# Editing a minibinder against a Uma2 family endonuclease

The starting design was an 80-residue minibinder aimed at a Uma2 family endonuclease from the Terrabacteria group, whose sequence here may represent a single domain. None of these binders was made or tested, and all structures and binding effects are predictions.

Target: MIRLGILSDDDPVELLDGWLVYKMPKNPPHRATTKLTRNALEAVIPEGWYVDTQEPITLADSEPEPDVVVVRGNTRDYLERHPGASDIALIIEVADSTLERECPGDTLRERTSKQRLYARAGIPIYWIKLLCI

Starting design: QLKTKFYIVLNPPEDISAEIAELLEGIPELFYENADGMSDEAQAEIMARILNYLRGGATTEELKELIDFIKKAAEKAEKQ

Computed backbone of the complex, before any changes:
Amino acid sequence: MIRLGILSDDDPVELLDGWLVYKMPKNPPHRATTKLTRNALEAVIPEGWYVDTQEPITLADSEPEPDVVVVRGNTRDYLERHPGASDIALIIEVADSTLERECPGDTLRERTSKQRLYARAGIPIYWIKLLCI
Amino acid sequence: QLKTKFYIVLNPPEDISAEIAELLEGIPELFYENADGMSDEAQAEIMARILNYLRGGATTEELKELIDFIKKAAEKAEKQ
Repeated sequence: MIRLGILSDDDPVELLDGWLVYKMPKNPPHRATTKLTRNALEAVIPEGWYVDTQEPITLADSEPEPDVVVVRGNTRDYLERHPGASDIALIIEVADSTLERECPGDTLRERTSKQRLYARAGIPIYWIKLLCI
Repeated sequence: QLKTKFYIVLNPPEDISAEIAELLEGIPELFYENADGMSDEAQAEIMARILNYLRGGATTEELKELIDFIKKAAEKAEKQ
């Protein structure tokens, strides 16, 4: 069954644990934080790795689109598949606090759900940048 | 008005020494307490060092140097 036959790559959804879940809109602080983070990482990551943004990765029952990832190799290595968990050293999610009571807390539901997903996949480093808007 | 909080979860290899495990366990909290005052460049440098450590192994000296770097990066940003 081709799940994507109903939806295109331009639709604002991602596959999480077997479900298509709508993504939150990317407002200006989110977009700026993502770009600043990518640029800073590109300056310092070791040879043999590259930084990508907002592109799918393939996990067991999920194809999330993390805001920033550090991936083994280079773009040409992924012409026929998305990066999998063993190809990824670092995932960064930029989140906003619209789902939280106050800025000092984290987005508990999103944090625990994505944290468990990435931990099950064996991703070494998960970094959350929580914007308090 | 805009404030940012930082949270890190590390999933290190299972067969690390107790001393390395203890040092790693402290890094997420140290980063949370100090990262708000850091530049994006300092944060990225810290992540690159953690990445190198988790992929290539680490010594206790490397982790202690990272801890010191985190503290100094927060101090430097504050003085700017």

The binder's first strand lay alongside the target's C-terminal strand, with backbone hydrogen bonds running from target Pro124 to Cys132. Its second helix covered a neighboring hydrophobic patch that included target Leu41, Val44, Trp49, Ile125 and Trp127. Phe31, from the binder's first helix, also reached that tryptophan at position 127.

Each variant was built on and compared with the best design so far, called the reference.

## T4I+K5N+R55E

The short version for T4I+K5N+R55E: likely better binding. Binder Arg55, on the second helix, had sat near the like-charged target Arg72. Glu55 formed a salt bridge there instead and stayed against target Trp49. On the strand, Ile4 added target Lys129 to threonine's contact with Leu131, while Asn5 kept the backbone bond to target Leu130.

Turning repulsion into attraction is a plausible explanation, although the edits were not separated. All three entered the reference.

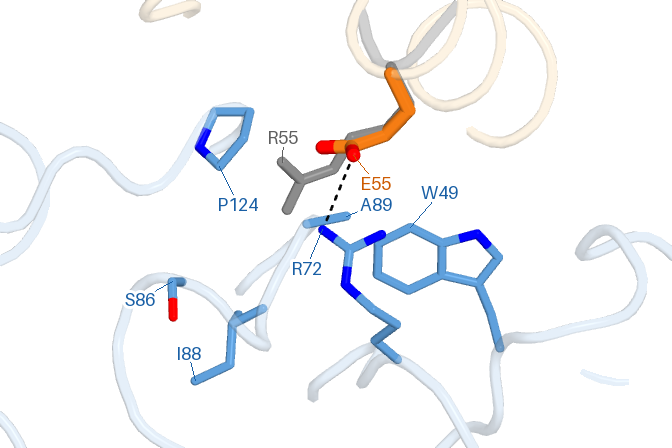
R55E near target Trp49 and Arg72, with the old side chain in gray, the new one in orange and target residues in blue. In every panel, a dashed line is a polar contact in that particular model; the text follows the consensus of the predictions, so the two can differ.

## K3Y+L51Y

With K3Y+L51Y present, the binder's predicted hold on the target stayed about the same. Tyr3, in the N-terminal loop, hydrogen-bonded to target Thr33 and touched Leu131, while the backbone bond to target Cys132 passed to binder Leu2. On the second helix, the bulkier Tyr51 gave up target Pro46 and Val70 and reached Pro124. Contacts seem to have been exchanged without net benefit, and neither edit was kept.

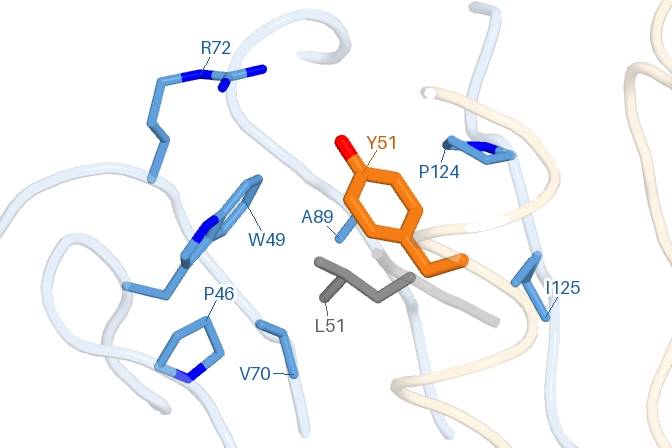
L51Y among target Pro46, Trp49, Val70, Ala89 and Pro124.

## L10F+M47V

The change was L10F+M47V, and the modelled hold became much looser. Phe10, on the strand, still met target Ile125. On the second helix, Met47 had reached target Trp127, whereas the shorter Val47 touched Leu41 instead. Binder Phe31 also lost Trp127.

Uncovering the tryptophan may have been costly, as might placing a helix-disfavoring valine in a helix, but Phe10 could share the blame. The reference stood.

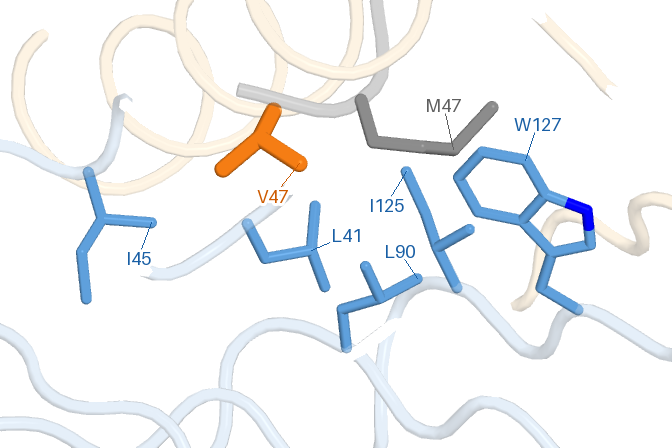
M47V beside target Leu41 and Trp127.

## V9H+A48S

Relative to the reference, V9H+A48S strengthened the predicted association. His9, on the strand, retained valine's contacts with target Gln115 and Tyr126, including the backbone bond to the latter. On the second helix, Ser48 stayed against target Val44 and added a hydrogen bond to its backbone.

A small hydroxyl can satisfy a backbone group with little added bulk, and histidine may suit a glutamine neighbor. Both edits were carried forward, their separate contributions unknown.

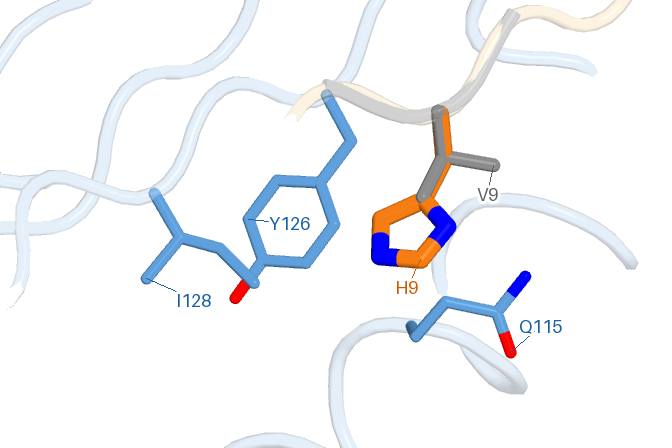
V9H next to target Gln115 and Tyr126.

## K3R+I8V

Given K3R+I8V, the variant was expected to fall far short of the reference in binding. Arg3 kept the loop's backbone bond to target Cys132, and Val8, though a carbon smaller than isoleucine, still rested on target Trp127. Binder Gln43 even gained a hydrogen bond to target Lys129. The contacts did not explain so large a drop, and the pair was discarded.

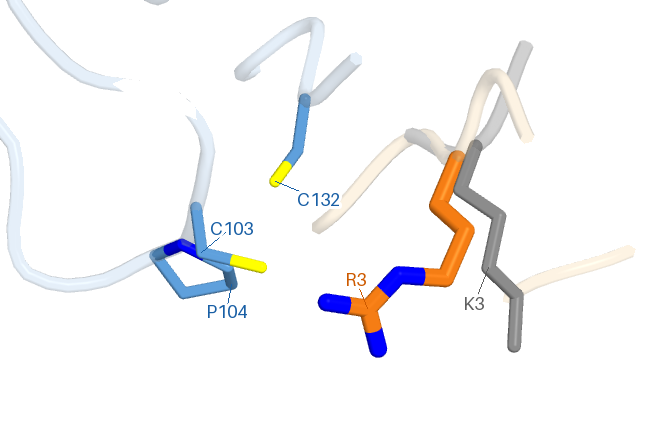
K3R with target Cys103, Pro104 and Cys132.

## L2Y+Y7L+E55V

When L2Y+Y7L+E55V was introduced, the computed complex was much weaker. Tyr2 left target Leu131 for Pro29. Leu7 preserved the strand's backbone bond to target Ile128 but lacked tyrosine's contact with Leu130. Val55 still touched target Trp49 but could not form the salt bridge with Arg72.

Each edit surrendered an interaction, so the loss may have been cumulative. None was retained.

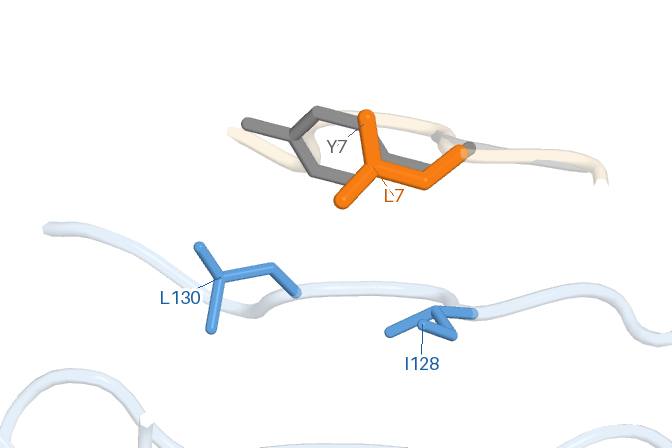
Y7L alongside target Ile128 and Leu130.

## K3R+L10I

For K3R+L10I, the verdict was likely worse binding. Arg3 again preserved the backbone bond to target Cys132. Binder Leu10 had rested against target Ile125, but Ile10 only grazed Pro124, suggesting that branching closer to the backbone fitted this spot poorly.

Arg3 had now appeared in two variants with weaker predicted binding, which made it suspect without isolating it. The reference was unchanged.

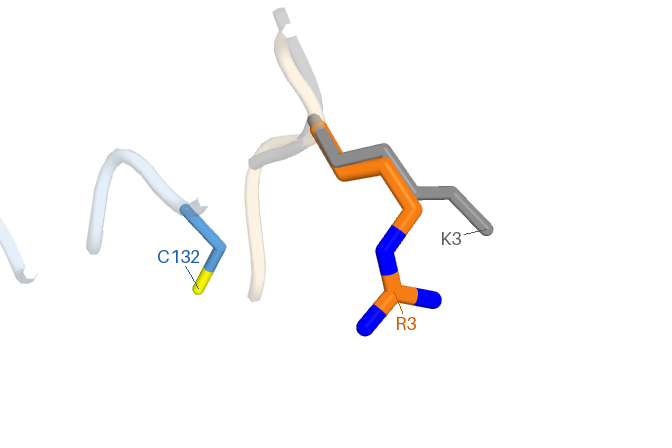
K3R beside target Cys132.

## F6H+N52R

With F6H+N52R in place, the binder's hold was predicted to tighten. His6, on the strand, kept phenylalanine's contact with target Lys129 and added a hydrogen bond to Trp127. Arg52, on the second helix, lay against target Pro46 as asparagine had. Elsewhere, binder Gln43 hydrogen-bonded to target Lys129, and binder Lys3 settled against target Cys132.

Histidine offers a flat ring with polar atoms, which may suit this partly polar site, though Arg52 could also have contributed. Both edits joined the reference.

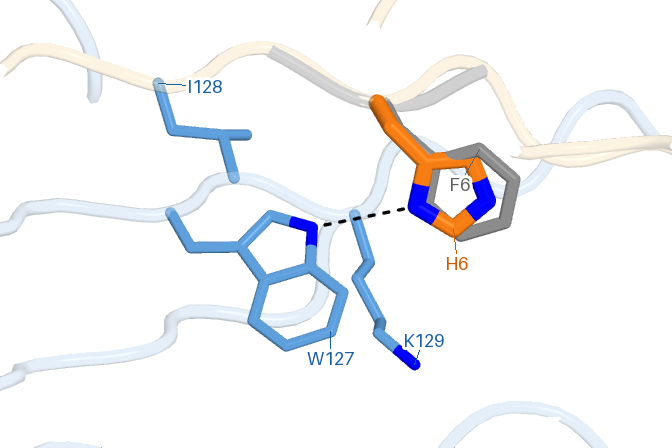
F6H near target Trp127 and Lys129.

## H9S+L51I

The edits H9S+L51I left the modelled hold neither appreciably tighter nor looser. In the current reference, His9 hydrogen-bonded to target Gln115 and leaned on Tyr126, whereas Ser9 kept only the backbone bond to Tyr126. Ile51 exchanged target Trp49 for Leu90, remaining in hydrophobic surroundings. Either both edits were tolerated or their effects offset each other, and neither was adopted.

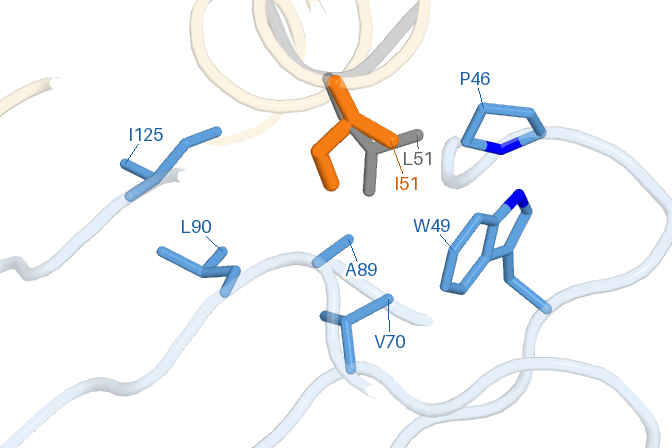
L51I among target Pro46, Trp49, Val70, Ala89 and Leu90.

## L2F+S48R

Compared with the reference, L2F+S48R scarcely altered the predicted association. The larger Phe2 kept target Leu131 and extended to Pro29 and Ile133. Arg48 still touched target Val44 but lost serine's hydrogen bond, and binder Leu51 drew away from target Pro46 and Val70. Gains at the N-terminus may have balanced losses along the helix. The reference stayed as it was.

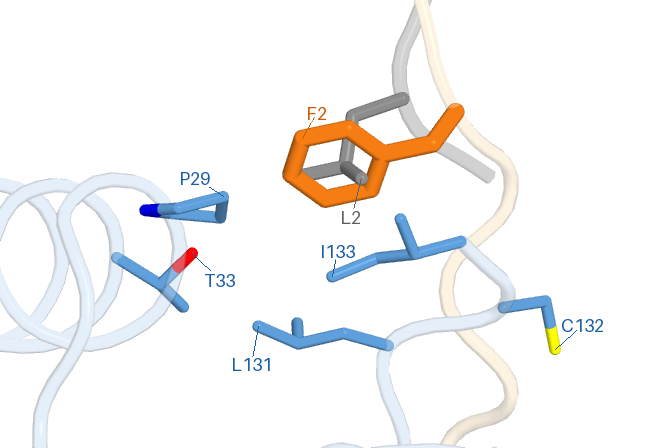
L2F with target Pro29, Leu131 and Ile133.

## L2F+N11M+E55I

Given L2F+N11M+E55I, the variant was expected to roughly equal the reference in binding. Phe2 made the same extended contacts as before. Met11, just past the strand, kept the backbone bond to target Pro124 and traded Gly122 for Ala119 and Ile123. Ile55 retained target Trp49 but gave up the salt bridge to Arg72.

That bridge therefore appeared dispensable in this combination, perhaps because new hydrophobic contacts compensated. The edits were not kept.

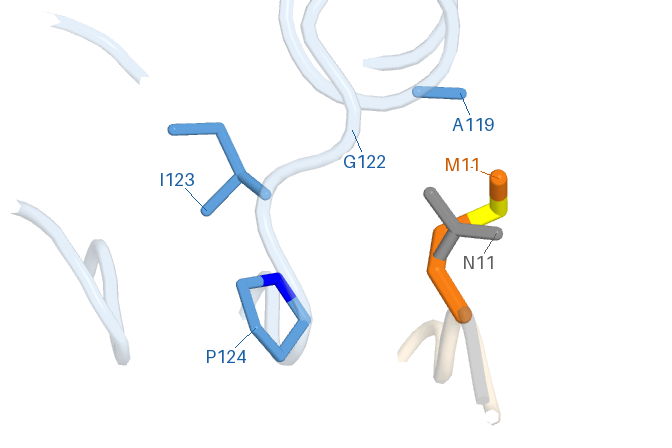
N11M near target Ala119, Gly122, Ile123 and Pro124.

## I4V+Q43L

When I4V+Q43L was introduced, the computed complex was about as tight as before. Val4 touched target Lys129 and Leu131 just as isoleucine had, so a smaller branched side chain seemed sufficient on this part of the strand. Leu43, on the second helix, stayed against target Trp127 but lost glutamine's hydrogen bond to Lys129, with no evident net cost. The reference was retained.

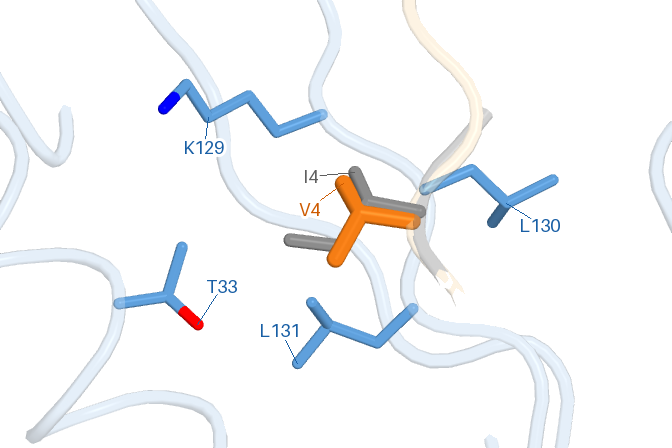
I4V beside target Lys129 and Leu131.

## H9V+I20E

In short, H9V+I20E likely made little difference to binding. Restoring Val9 removed the hydrogen bond to target Gln115 while preserving the other contacts with Gln115 and Tyr126. Position 20, in the binder's first helix, had no stable contact with the target as either isoleucine or glutamate.

Together with the serine variant, this suggested that histidine was not essential at position 9. Neither edit was carried forward.

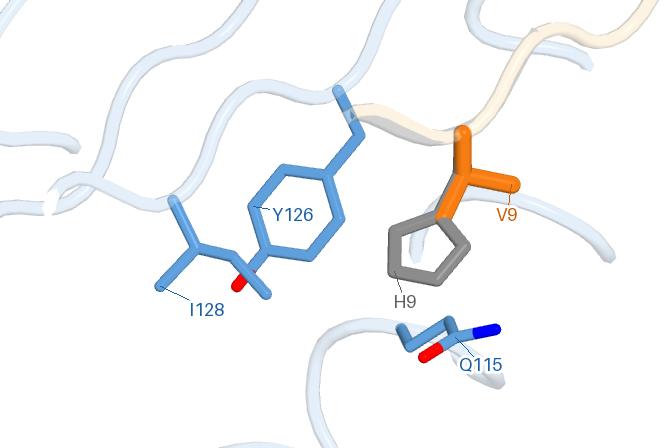
H9V against target Gln115 and Tyr126.

## A44F+L51N+L54E

With A44F+L51N+L54E present, the predicted hold loosened greatly. The variant could not be placed on the target with confidence, so only the old contacts offered clues. Binder Ala44 had fitted against target Ala40 and Leu41, Leu51 against Pro46, Trp49, Val70 and Ala89, and Leu54 against Pro124 and Ile125.

Phenylalanine may have crowded the first site, while asparagine and glutamate would shed water at a cost on the other two nonpolar surfaces. All three edits were dropped.

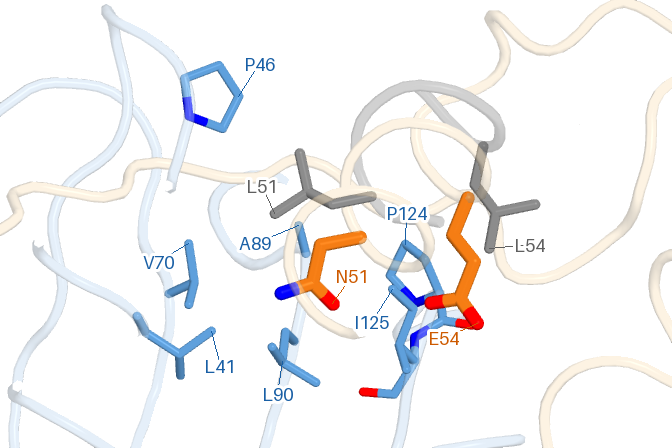
L51N and L54E near target Pro46, Val70, Ala89, Pro124 and Ile125, with the variant laid onto the earlier design's pose.

## K3L+L10N+N11K

The change was K3L+L10N+N11K, and the modelled hold was far looser. The binder shifted, with Leu3 leaving target Cys132 to touch Gln115 and form a backbone bond to Tyr126. Asn10 and Lys11 made no lasting contacts where their predecessors had engaged target Ile125 and Pro124. Binder Leu2 and Ile4 both lost target Leu131.

Removing a hydrophobic anchor at position 10 while adding one at position 3 may have favored a different strand alignment. The reference stood.

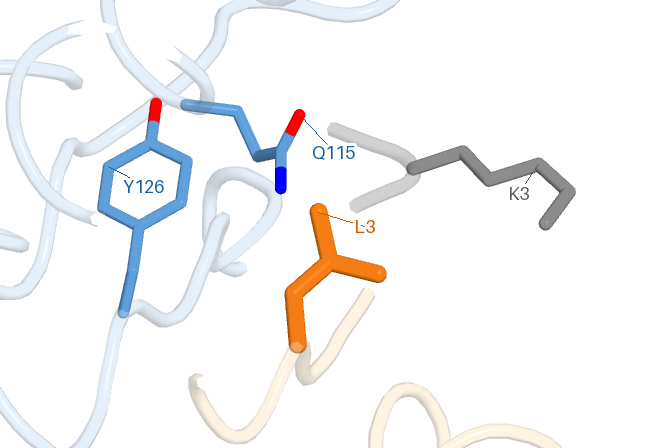
K3L with target Gln115 and Tyr126, with the old binder laid onto the new pose.

## F31L+E41L

Relative to the reference, F31L+E41L left the predicted association essentially unchanged. Leu31 no longer reached target Trp127 consistently from the first helix. On the second helix, Glu41 had only brushed target Ala40, and Leu41 made similarly light contact with Ala40, Ala43 and Val44. Both positions appeared peripheral, and the edits were set aside.

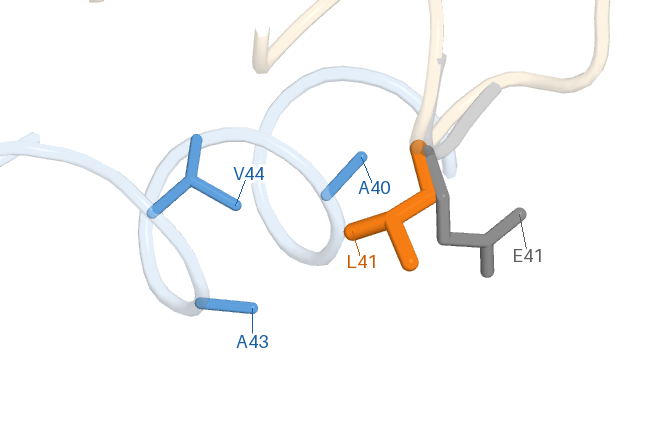
E41L near target Ala40, Ala43 and Val44.

## I8V+I50L

Given I8V+I50L, the variant was expected to bind about as well as the reference. Val8 remained on target Trp127, while Leu50, on the second helix, touched target Ile125 more lightly than isoleucine had. Neither edit was kept. Tolerance of Val8 here pointed further toward Arg3 in the earlier K3R+I8V result, although the references and partner edits differed.

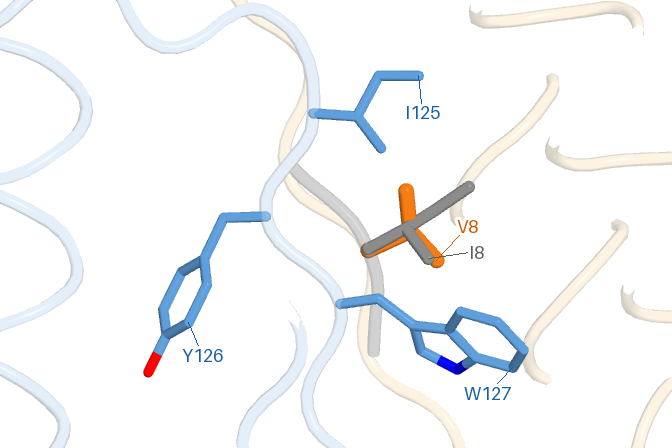
I8V beside target Ile125, Tyr126 and Trp127.

## The final design

The best design overall combined T4I+K5N+R55E, V9H+A48S and F6H+N52R. It was predicted to bind far better than the start, with a confidently modelled interface.

Final design: QLKINHYIHLNPPEDISAEIAELLEGIPELFYENADGMSDEAQAEIMSRILRYLEGGATTEELKELIDFIKKAAEKAEKQ

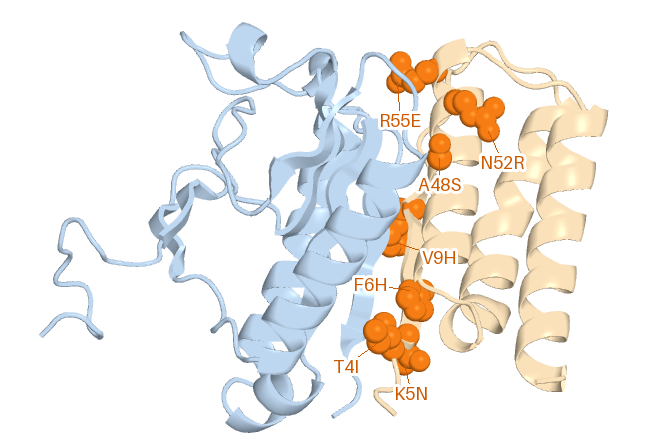
The final complex, with the target in pale blue, the binder in pale orange and side chains that differ from the start as orange spheres.

## What this target wants

The predictions favor a strand paired with target Pro124 through Cys132, backed by a helix covering the adjacent hydrophobic patch. On the binder strand, they favor a branched nonpolar residue at position 4, Tyr7 over target Ile128 and Leu130, an aliphatic residue at position 8, and Leu10 against target Ile125. On the helix, they favor a small residue at 44, the long Met47 against target Trp127, and hydrophobic side chains at 50, 51 and 54.

Around that core, the favored design placed polar groups beside partners: His6 with target Trp127, Ser48 with the backbone of target Val44, and Glu55 with target Arg72. Each arrived with other edits, and the latter two could be replaced in some combinations. Binder positions 9, 31, 41 and 43 appeared permissive.

The predictions argue against arginine at position 3, replacing Leu10, shortening Met47 or Tyr7, and combining bulk at 44 with polar residues at 51 and 54. These cautions all come from grouped edits, so they are firmer for the combinations than for any single residue.